A tyrosine on a loop between two strands is the landmark of this site, with isoleucines and a glutamate nearby on the strands. The target is an SH3 domain-containing protein from Streptomyces, and the binder is a nanobody.

Target sequence: MTKRSRPAAAAGLALGAALSLLGTAGTAEAAPAGTNGHATTVQAHSNLRDAPRTNSRIWGTTTKVTEAGVECYTRGQRVTAGGYTTDVWYLGTVIDYDIGHIYNNVWMWGGNVNVGADPAPGIPAC

Starting nanobody: QVQLQESGGGLVQAGGSLRLSCAASGNTRSIRSMGWYRQAPGKEREFVAAIFWNGNTLYADSVKGRFTISRDNAKNTVYLQMNSLKPEDTAVYYCASLTQGYWGQGTQVTVSS

This is the structural model for those sequences.
């Protein structure tokens, strides 16, 4: 279910004071069989970032609705875009089929992630 | 839920070939992009190859030209054809979903010189 009515990808410069312990254990090394990752999609024109705030490095920007998996969420910068407001950000993996690229350990603003509510039930806090 | 089971590992001499299989069972219609990872003793797990939902593939530089990933959707099975094997390819090989957190239990590949 899509939460925003407009792309949030053109986020401008904003200074966030959010410090988060990003002790991510790297890529999907969770136990075998089905207990990790939440399969979803991320909206077109979504920035894939190195931190849960808009003044962070952008690793890439989606051009279409794109395969994603979410590991966990955190509360970071509160952003309003396309009539939707949330401070929930998701850490996960995004697959760009067209260029054959895997974005590991990227932050996605919750308004761009098609998981329903923010935070989505069943996704743990980081 | 999805269960992944690797097979086809074993002992092989350098220059030889092996074909790994990853059979999926359970809710297999939910499976999207898949890949292979490997872990040698004392090292972190590393990416080997992926086959994406649209059929495109991606390979680590260390295996490009020697390994081929493929998928048979009718059998819910992903394959890794490993040719021109080297001792440095020795590892436990894991099949995994790229975005869904499913992992197999691993299969040992040992390449002797």
């Amino acid at each position: 279910m899509t939460k925003r009515s407009r792309p949030a990808a053109a986020a401008g410069l904003a200074l966030g004071a959010a410090l988060s312990l990003l002790g991510t254990a790297g890529t999907a090394e969770a136990a075998p069989a089905g207990t990790n990752g939440h399969a979803t999609t991320v909206q077109a024109h979504s920035n894939l970032r190195d931190a849960p705030r808009t003044n962070s490095r952008i690793w890439g920007t989606t051009t279409k609705v794109t395969e994603a998996g979410v590991e966990c969420y955190t509360r970071g910068q509160r952003v309003t875009a396309g009539g939707y407001t949330t401070d929930v950000w998701y850490l996960g993996t995004v697959i760009d089929y067209d260029i054959g690229h895997i974005y590991n350990n990227v932050w996605m603003w919750g308004g761009n992630v098609n998981v329903g509510a923010d935070p989505a039930p069943g996704i743990p806090a980081c | 839920q999805v269960q992944l089971q690797e097979s086809g590992g074993g002992l092989v001499q350098a220059g030889g070939s092996l074909r790994l299989s990853c059979a999926a069972s359970g809710n297999t219609r939910s499976i999207r992009s898949m890949g292979w990872y490997r872990q040698a003793p004392g090292k972190e797990r590393e990416f080997v190859a992926a086959i994406f939902w649209n059929g495109n593939t991606l390979y680590a530089d260390s295996v490009k030209g020697r390994f081929t990933i493929s998928r048979d959707n009718a059998k819910n099975t992903v394959y890794l054809q490993m040719n021109s094997l080297k001792p440095e390819d020795t590892a436990v090989y894991y099949c995994a979903s790229l975005t869904q957190g499913y992992w197999g239990q691993g299969t040992q590949v040992t390449v002797s010189s």

Numbering runs sequentially along each chain, with no antibody scheme. Every structure and binding outcome here is computed, not measured.

At the start, the binder's CDR1 meets target E67, its CDR2 covers target I95, Y97, G100 and I102, and its CDR3 reaches from those isoleucines to target N36 and A39. Each trial makes one or more swaps in the incumbent, the best design so far.

Trial 1 is S33Y in CDR1, where the serine hydrogen-bonds to target E67 through both backbone and side chain. When the swap is modeled, the complex is greatly destabilized. No reliable pose emerges. A tyrosine probably cannot fit where the short serine places its hydroxyl beside the carboxylate.

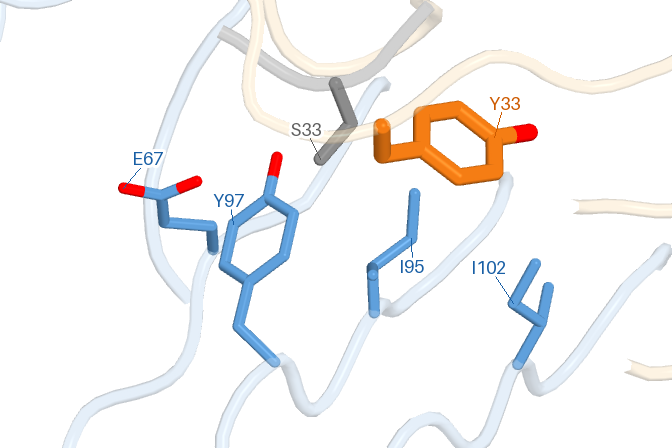
S33Y near target E67, I95, Y97 and I102, with the old side chain gray, the new one orange and target residues blue. Each close-up shows one of several predicted models, with close polar atoms joined by dashes; the text follows the consensus of the predictions, so the two can differ.

Trial 2 is N54Y in CDR2, whose asparagine rests against target Y97. The variant shows reduced predicted binding. Its placement is uncertain, and although two tyrosines can stack, this spot may lack room for another ring.

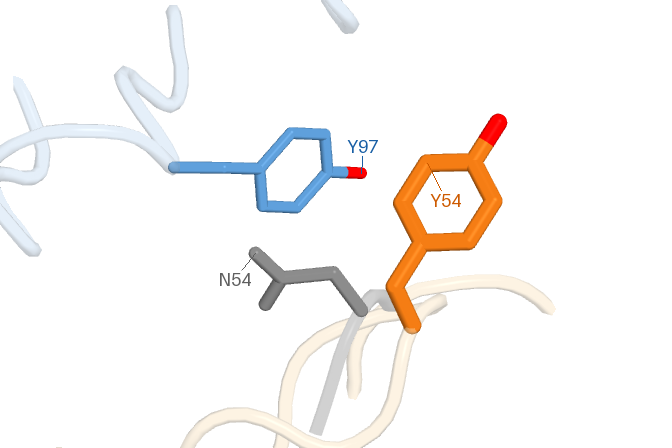
N54Y beside target Y97.

Trial 3, N54G, removes that same side chain from target Y97. Predicted engagement of the target wanes sharply, leaving no dependable pose. Since both enlarging and deleting the side chain hurt, asparagine's particular shape may matter, for the contact or for the CDR2 turn.

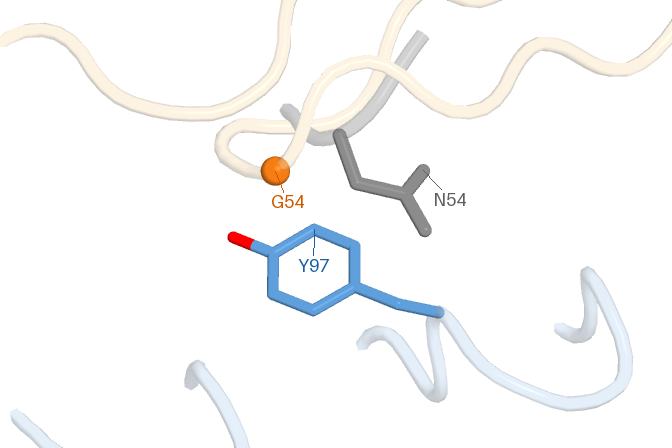
N54G beside target Y97.

Trial 4 combines F52L and N54G in CDR2 with L98R in CDR3. Binder F52 lies against target I95, Y97, G100 and I102, N54 against Y97, and L98 against both isoleucines. The variant seems, in the model, to bind far less strongly than the incumbent. It has no trustworthy pose. A charge among isoleucines looks costly, but N54G alone already does heavy damage, so the other swaps cannot be judged.

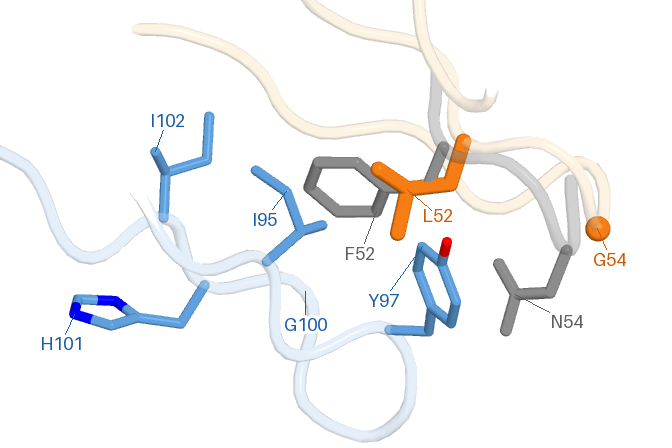
F52L and N54G laid onto the incumbent's pose, near target I95, Y97, G100 and I102.

Trial 5 makes S33N, L58M and T99S. Binder S33 and T99 both hydrogen-bond to target E67, with T99 also touching A68, G69 and I95, while L58 in CDR2 covers target G100 and I102. The predicted call is much worse. The model cannot place the binder with confidence. Altering both hydrogen-bond partners of E67 may be responsible, though no swap is isolated.

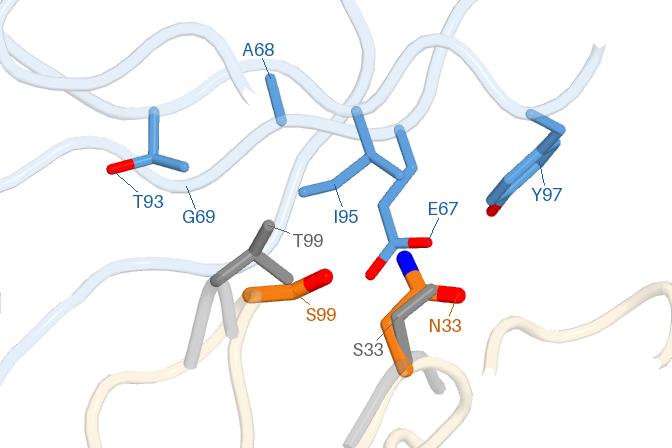
T99S and S33N laid onto the incumbent's pose, near target E67, A68, G69 and I95.

Trial 6 is N56R in CDR2, where the asparagine hydrogen-bonds to the backbone of target Y97. The swap improves predicted affinity and joins the incumbent. The pose shifts, and R56 bonds to the backbone of target Y97 and D98 while lying along I99 and G100. Arginine's reach and multiple donors likely suit the loop's exposed carbonyls. No salt bridge to D98 appears.

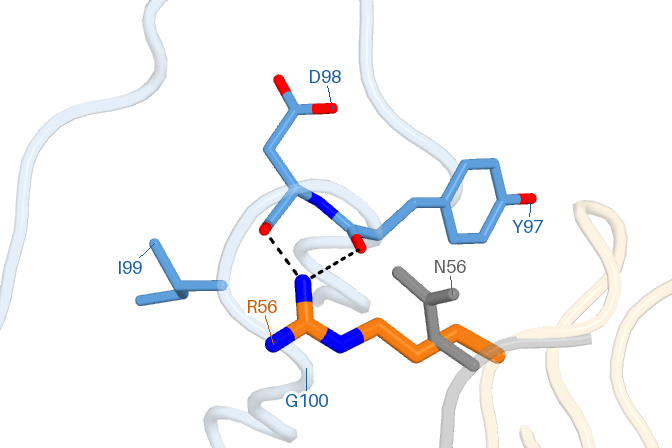
N56R beside target Y97, D98, I99 and G100.

Trial 7 brings R32G, W53S and T99I, one in each CDR. Binder R32 leans on target E67, W53 on Y97, and T99 bonds to E67 amid A68, G69 and I95. With these swaps, the modeled complex is strongly destabilized. Binder G32 makes no lasting contact, S53 hydrogen-bonds to Y97, and Q100 leaves target A39. Binder I99 gains contact with A39 and T93 but cannot bond to E67. The gains probably fail to repay the lost support for E67 and Y97, though the blame cannot be divided.

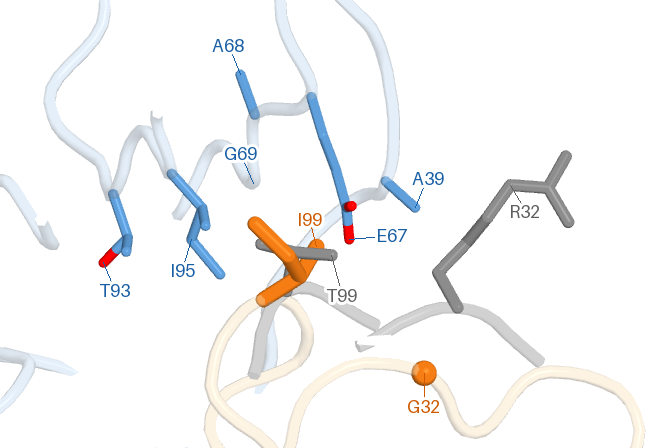
T99I and R32G near target A39, E67, A68, G69, T93 and I95.

Trial 8 is L98I, at the CDR3 leucine touching target I95 and I102. The variant shows essentially unchanged predicted binding, and the incumbent keeps leucine. Isoleucine reaches the same residues, suggesting that this hydrophobic patch accepts either branching pattern.

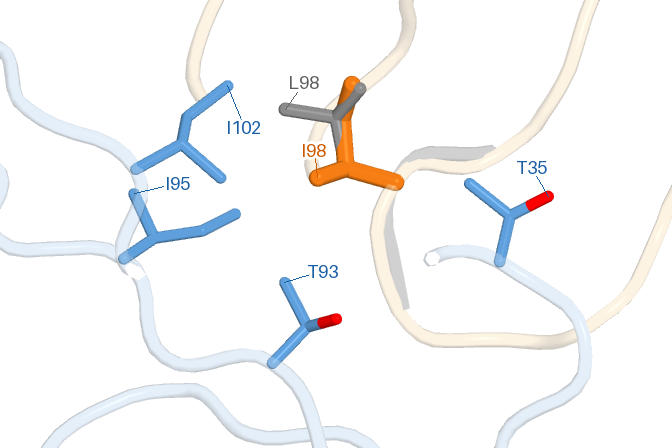
L98I near target T35, T93, I95 and I102.

Trial 9 combines S33R, F52Y and L58Y. Binder S33 bonds to target E67, F52 spans I95, Y97, G100 and I102, and L58 now touches only I102. Predicted engagement falls steeply, with no credible pose. All three side chains grow, so crowding is plausible and could outweigh any attraction between arginine and E67.

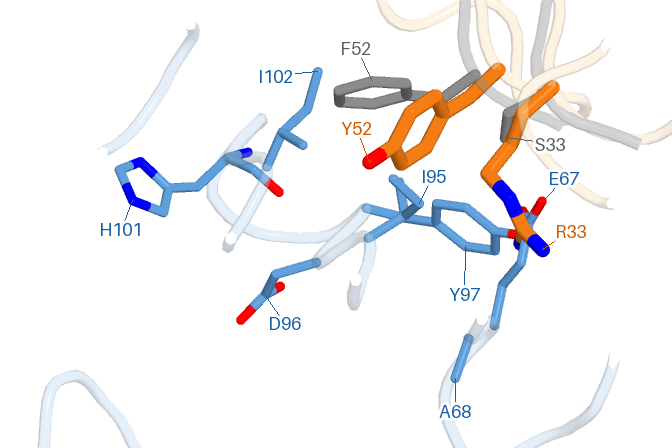
F52Y and S33R laid onto the incumbent's pose, near target E67, I95, Y97 and I102.

Trial 10 makes I31L in CDR1, T57I in CDR2 and Q100G in CDR3. Binder I31 and T57 have no consistent target contact, and Q100 rests on target A39. This variant appears to bind more strongly in the prediction, so all three swaps carry forward. Binder L31 and I57 stay clear of the target, and the new glycine only grazes target G37 and A39. The contacts do not explain the gain. Loop shape may contribute, but no single swap can take credit.

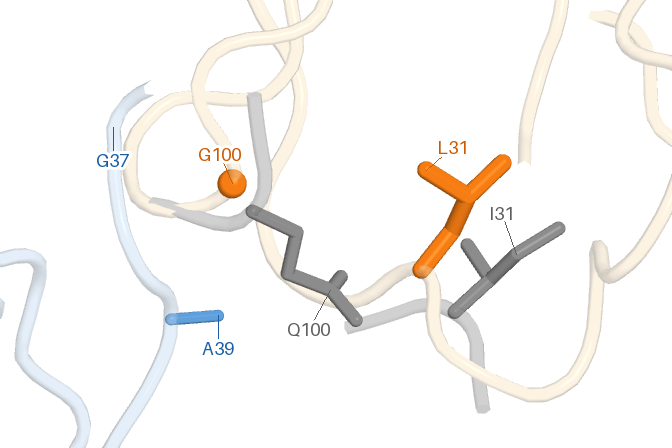
Q100G and I31L, with target G37 and A39.

Trial 11 is R29L, at a CDR1 arginine with no persistent target contact. The computed call is better, and the swap enters the incumbent. L29 merely brushes target A39, but binder R32 gains a salt bridge with E67 and hydrogen bonds to the backbone of T40 and A68. The benefit is probably indirect, with removal of a nearby positive charge perhaps letting R32 settle.

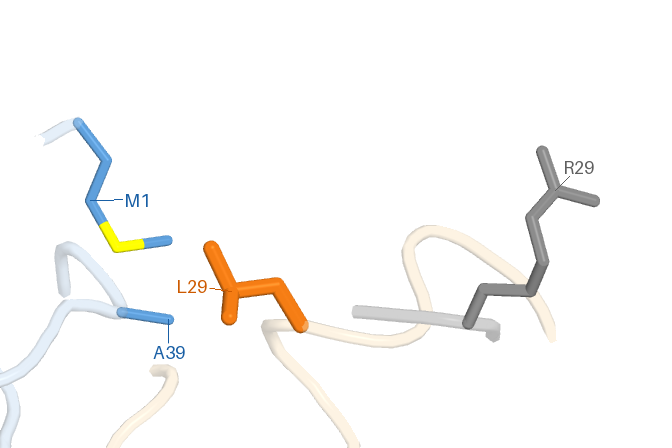
R29L near target M1 and A39, with the old binder laid onto the new pose.

Trial 12 is L58F, at the leucine against target I102. The swap greatly weakens predicted affinity, and the pose becomes unreliable. Hydrophobicity alone is apparently insufficient here. Methionine and tyrosine also appeared in losing combinations, consistent with a need for leucine's shape.

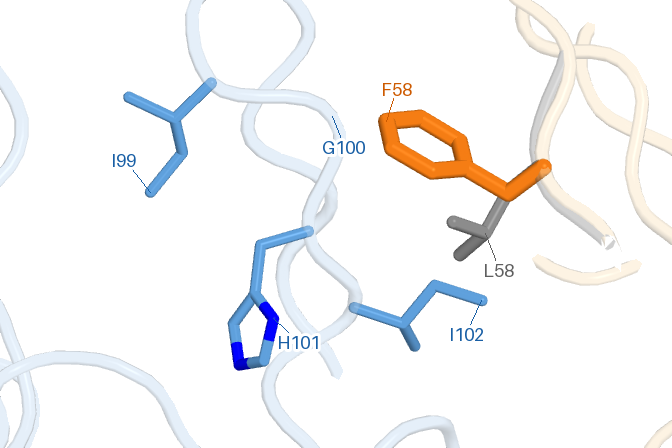
L58F laid onto the incumbent's pose, near target I99, G100, H101 and I102.

Trial 13 is G101E in CDR3. This glycine began with a backbone hydrogen bond to target N36 and now just skims T35, N36 and G37. When glutamate is modeled there, the complex is severely destabilized. No convincing pose remains. The close backbone approach may leave no space for a side chain, or CDR3 may need glycine's flexibility.

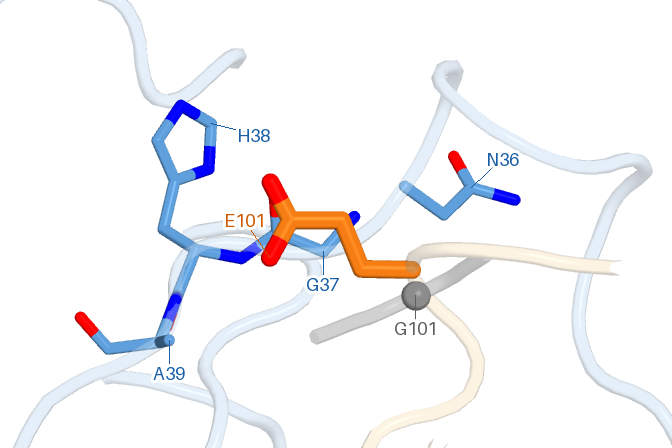
G101E laid onto the incumbent's pose, near target N36, G37, H38 and A39.

Trial 14 is F52V, replacing the ring that spans target I95, Y97, G100 and I102. The variant shows greatly reduced predicted binding and cannot be placed reliably. Valine is likely too short to fill the space. The earlier losses involving leucine and tyrosine, though confounded, also fit a preference for a plain phenyl ring.

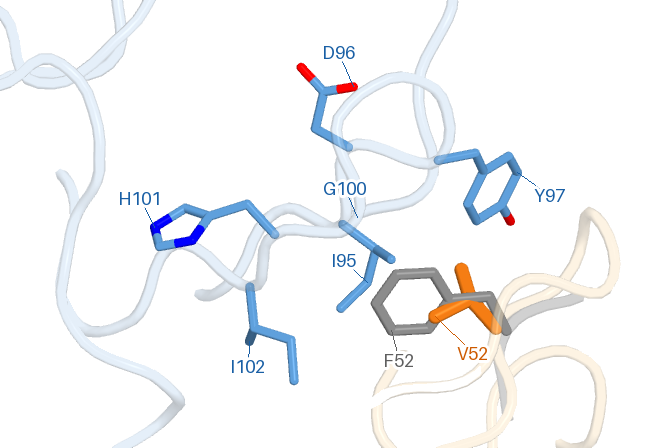
F52V laid onto the incumbent's pose, near target I95, Y97, G100 and I102.

Trial 15 is N54D, again at the asparagine against target Y97. Predicted engagement drops heavily, without a well-defined pose. Aspartate keeps the shape but trades a hydrogen-bond donor for negative charge, near a stretch carrying target D96 and D98. Together with tyrosine and glycine, it suggests that both size and a neutral amide matter.

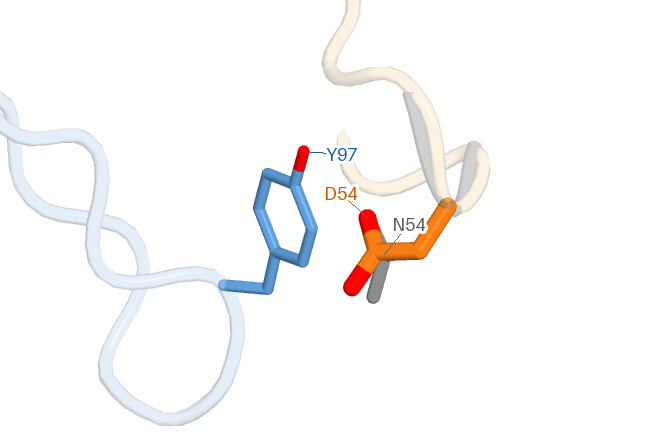
N54D laid onto the incumbent's pose, beside target Y97.

Trial 16 is R56N, restoring the original residue where arginine bonds to the backbone of target Y97 and D98 and touches G100. The modeled variant seems to bind far less strongly than the incumbent. N56 retains only the Y97 bond. Farther away, binder R32 loses its salt bridge with target E67 and its bond to A68, and T99 parts from target T93. R56 therefore probably steadies the whole pose.

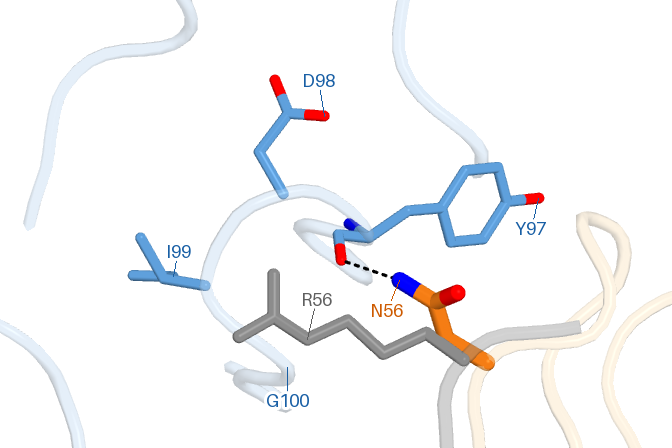
R56N beside target Y97, D98, I99 and G100.

The best design overall comes from trial 11 and carries R29L, I31L, N56R, T57I and Q100G. Its interface is confidently modeled, and its predicted binding is far better than the start's.

Final nanobody: QVQLQESGGGLVQAGGSLRLSCAASGNTLSLRSMGWYRQAPGKEREFVAAIFWNGRILYADSVKGRFTISRDNAKNTVYLQMNSLKPEDTAVYYCASLTGGYWGQGTQVTVSS

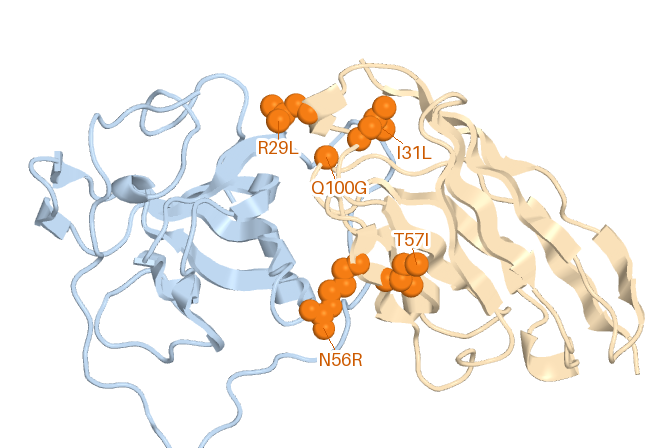
The final complex, with the target pale blue, the binder pale orange and side chains that differ from the start as orange spheres.

The predictions favor a close hydrophobic fit over target I95 and I102, supplied by binder F52, L58 and L98 with framework F47, while W103 rests on target P32. Around target Y97 they favor binder W53, the neutral amide of N54, and an arginine at 56 that reaches the loop's backbone. At target E67 they favor the small hydroxyls of binder S33 and T99 and the positive charge of R32, helped by leucine at 29, although the residues at 32 and 99 are changed only in combinations.

Binder position 98 tolerates isoleucine, and positions 31, 57 and 100 accept change together. The predictions argue against bulk at binder position 33, a ring at 58, a small side chain at 52, tyrosine, glycine or aspartate at 54, a return to asparagine at 56, and glutamate in place of G101.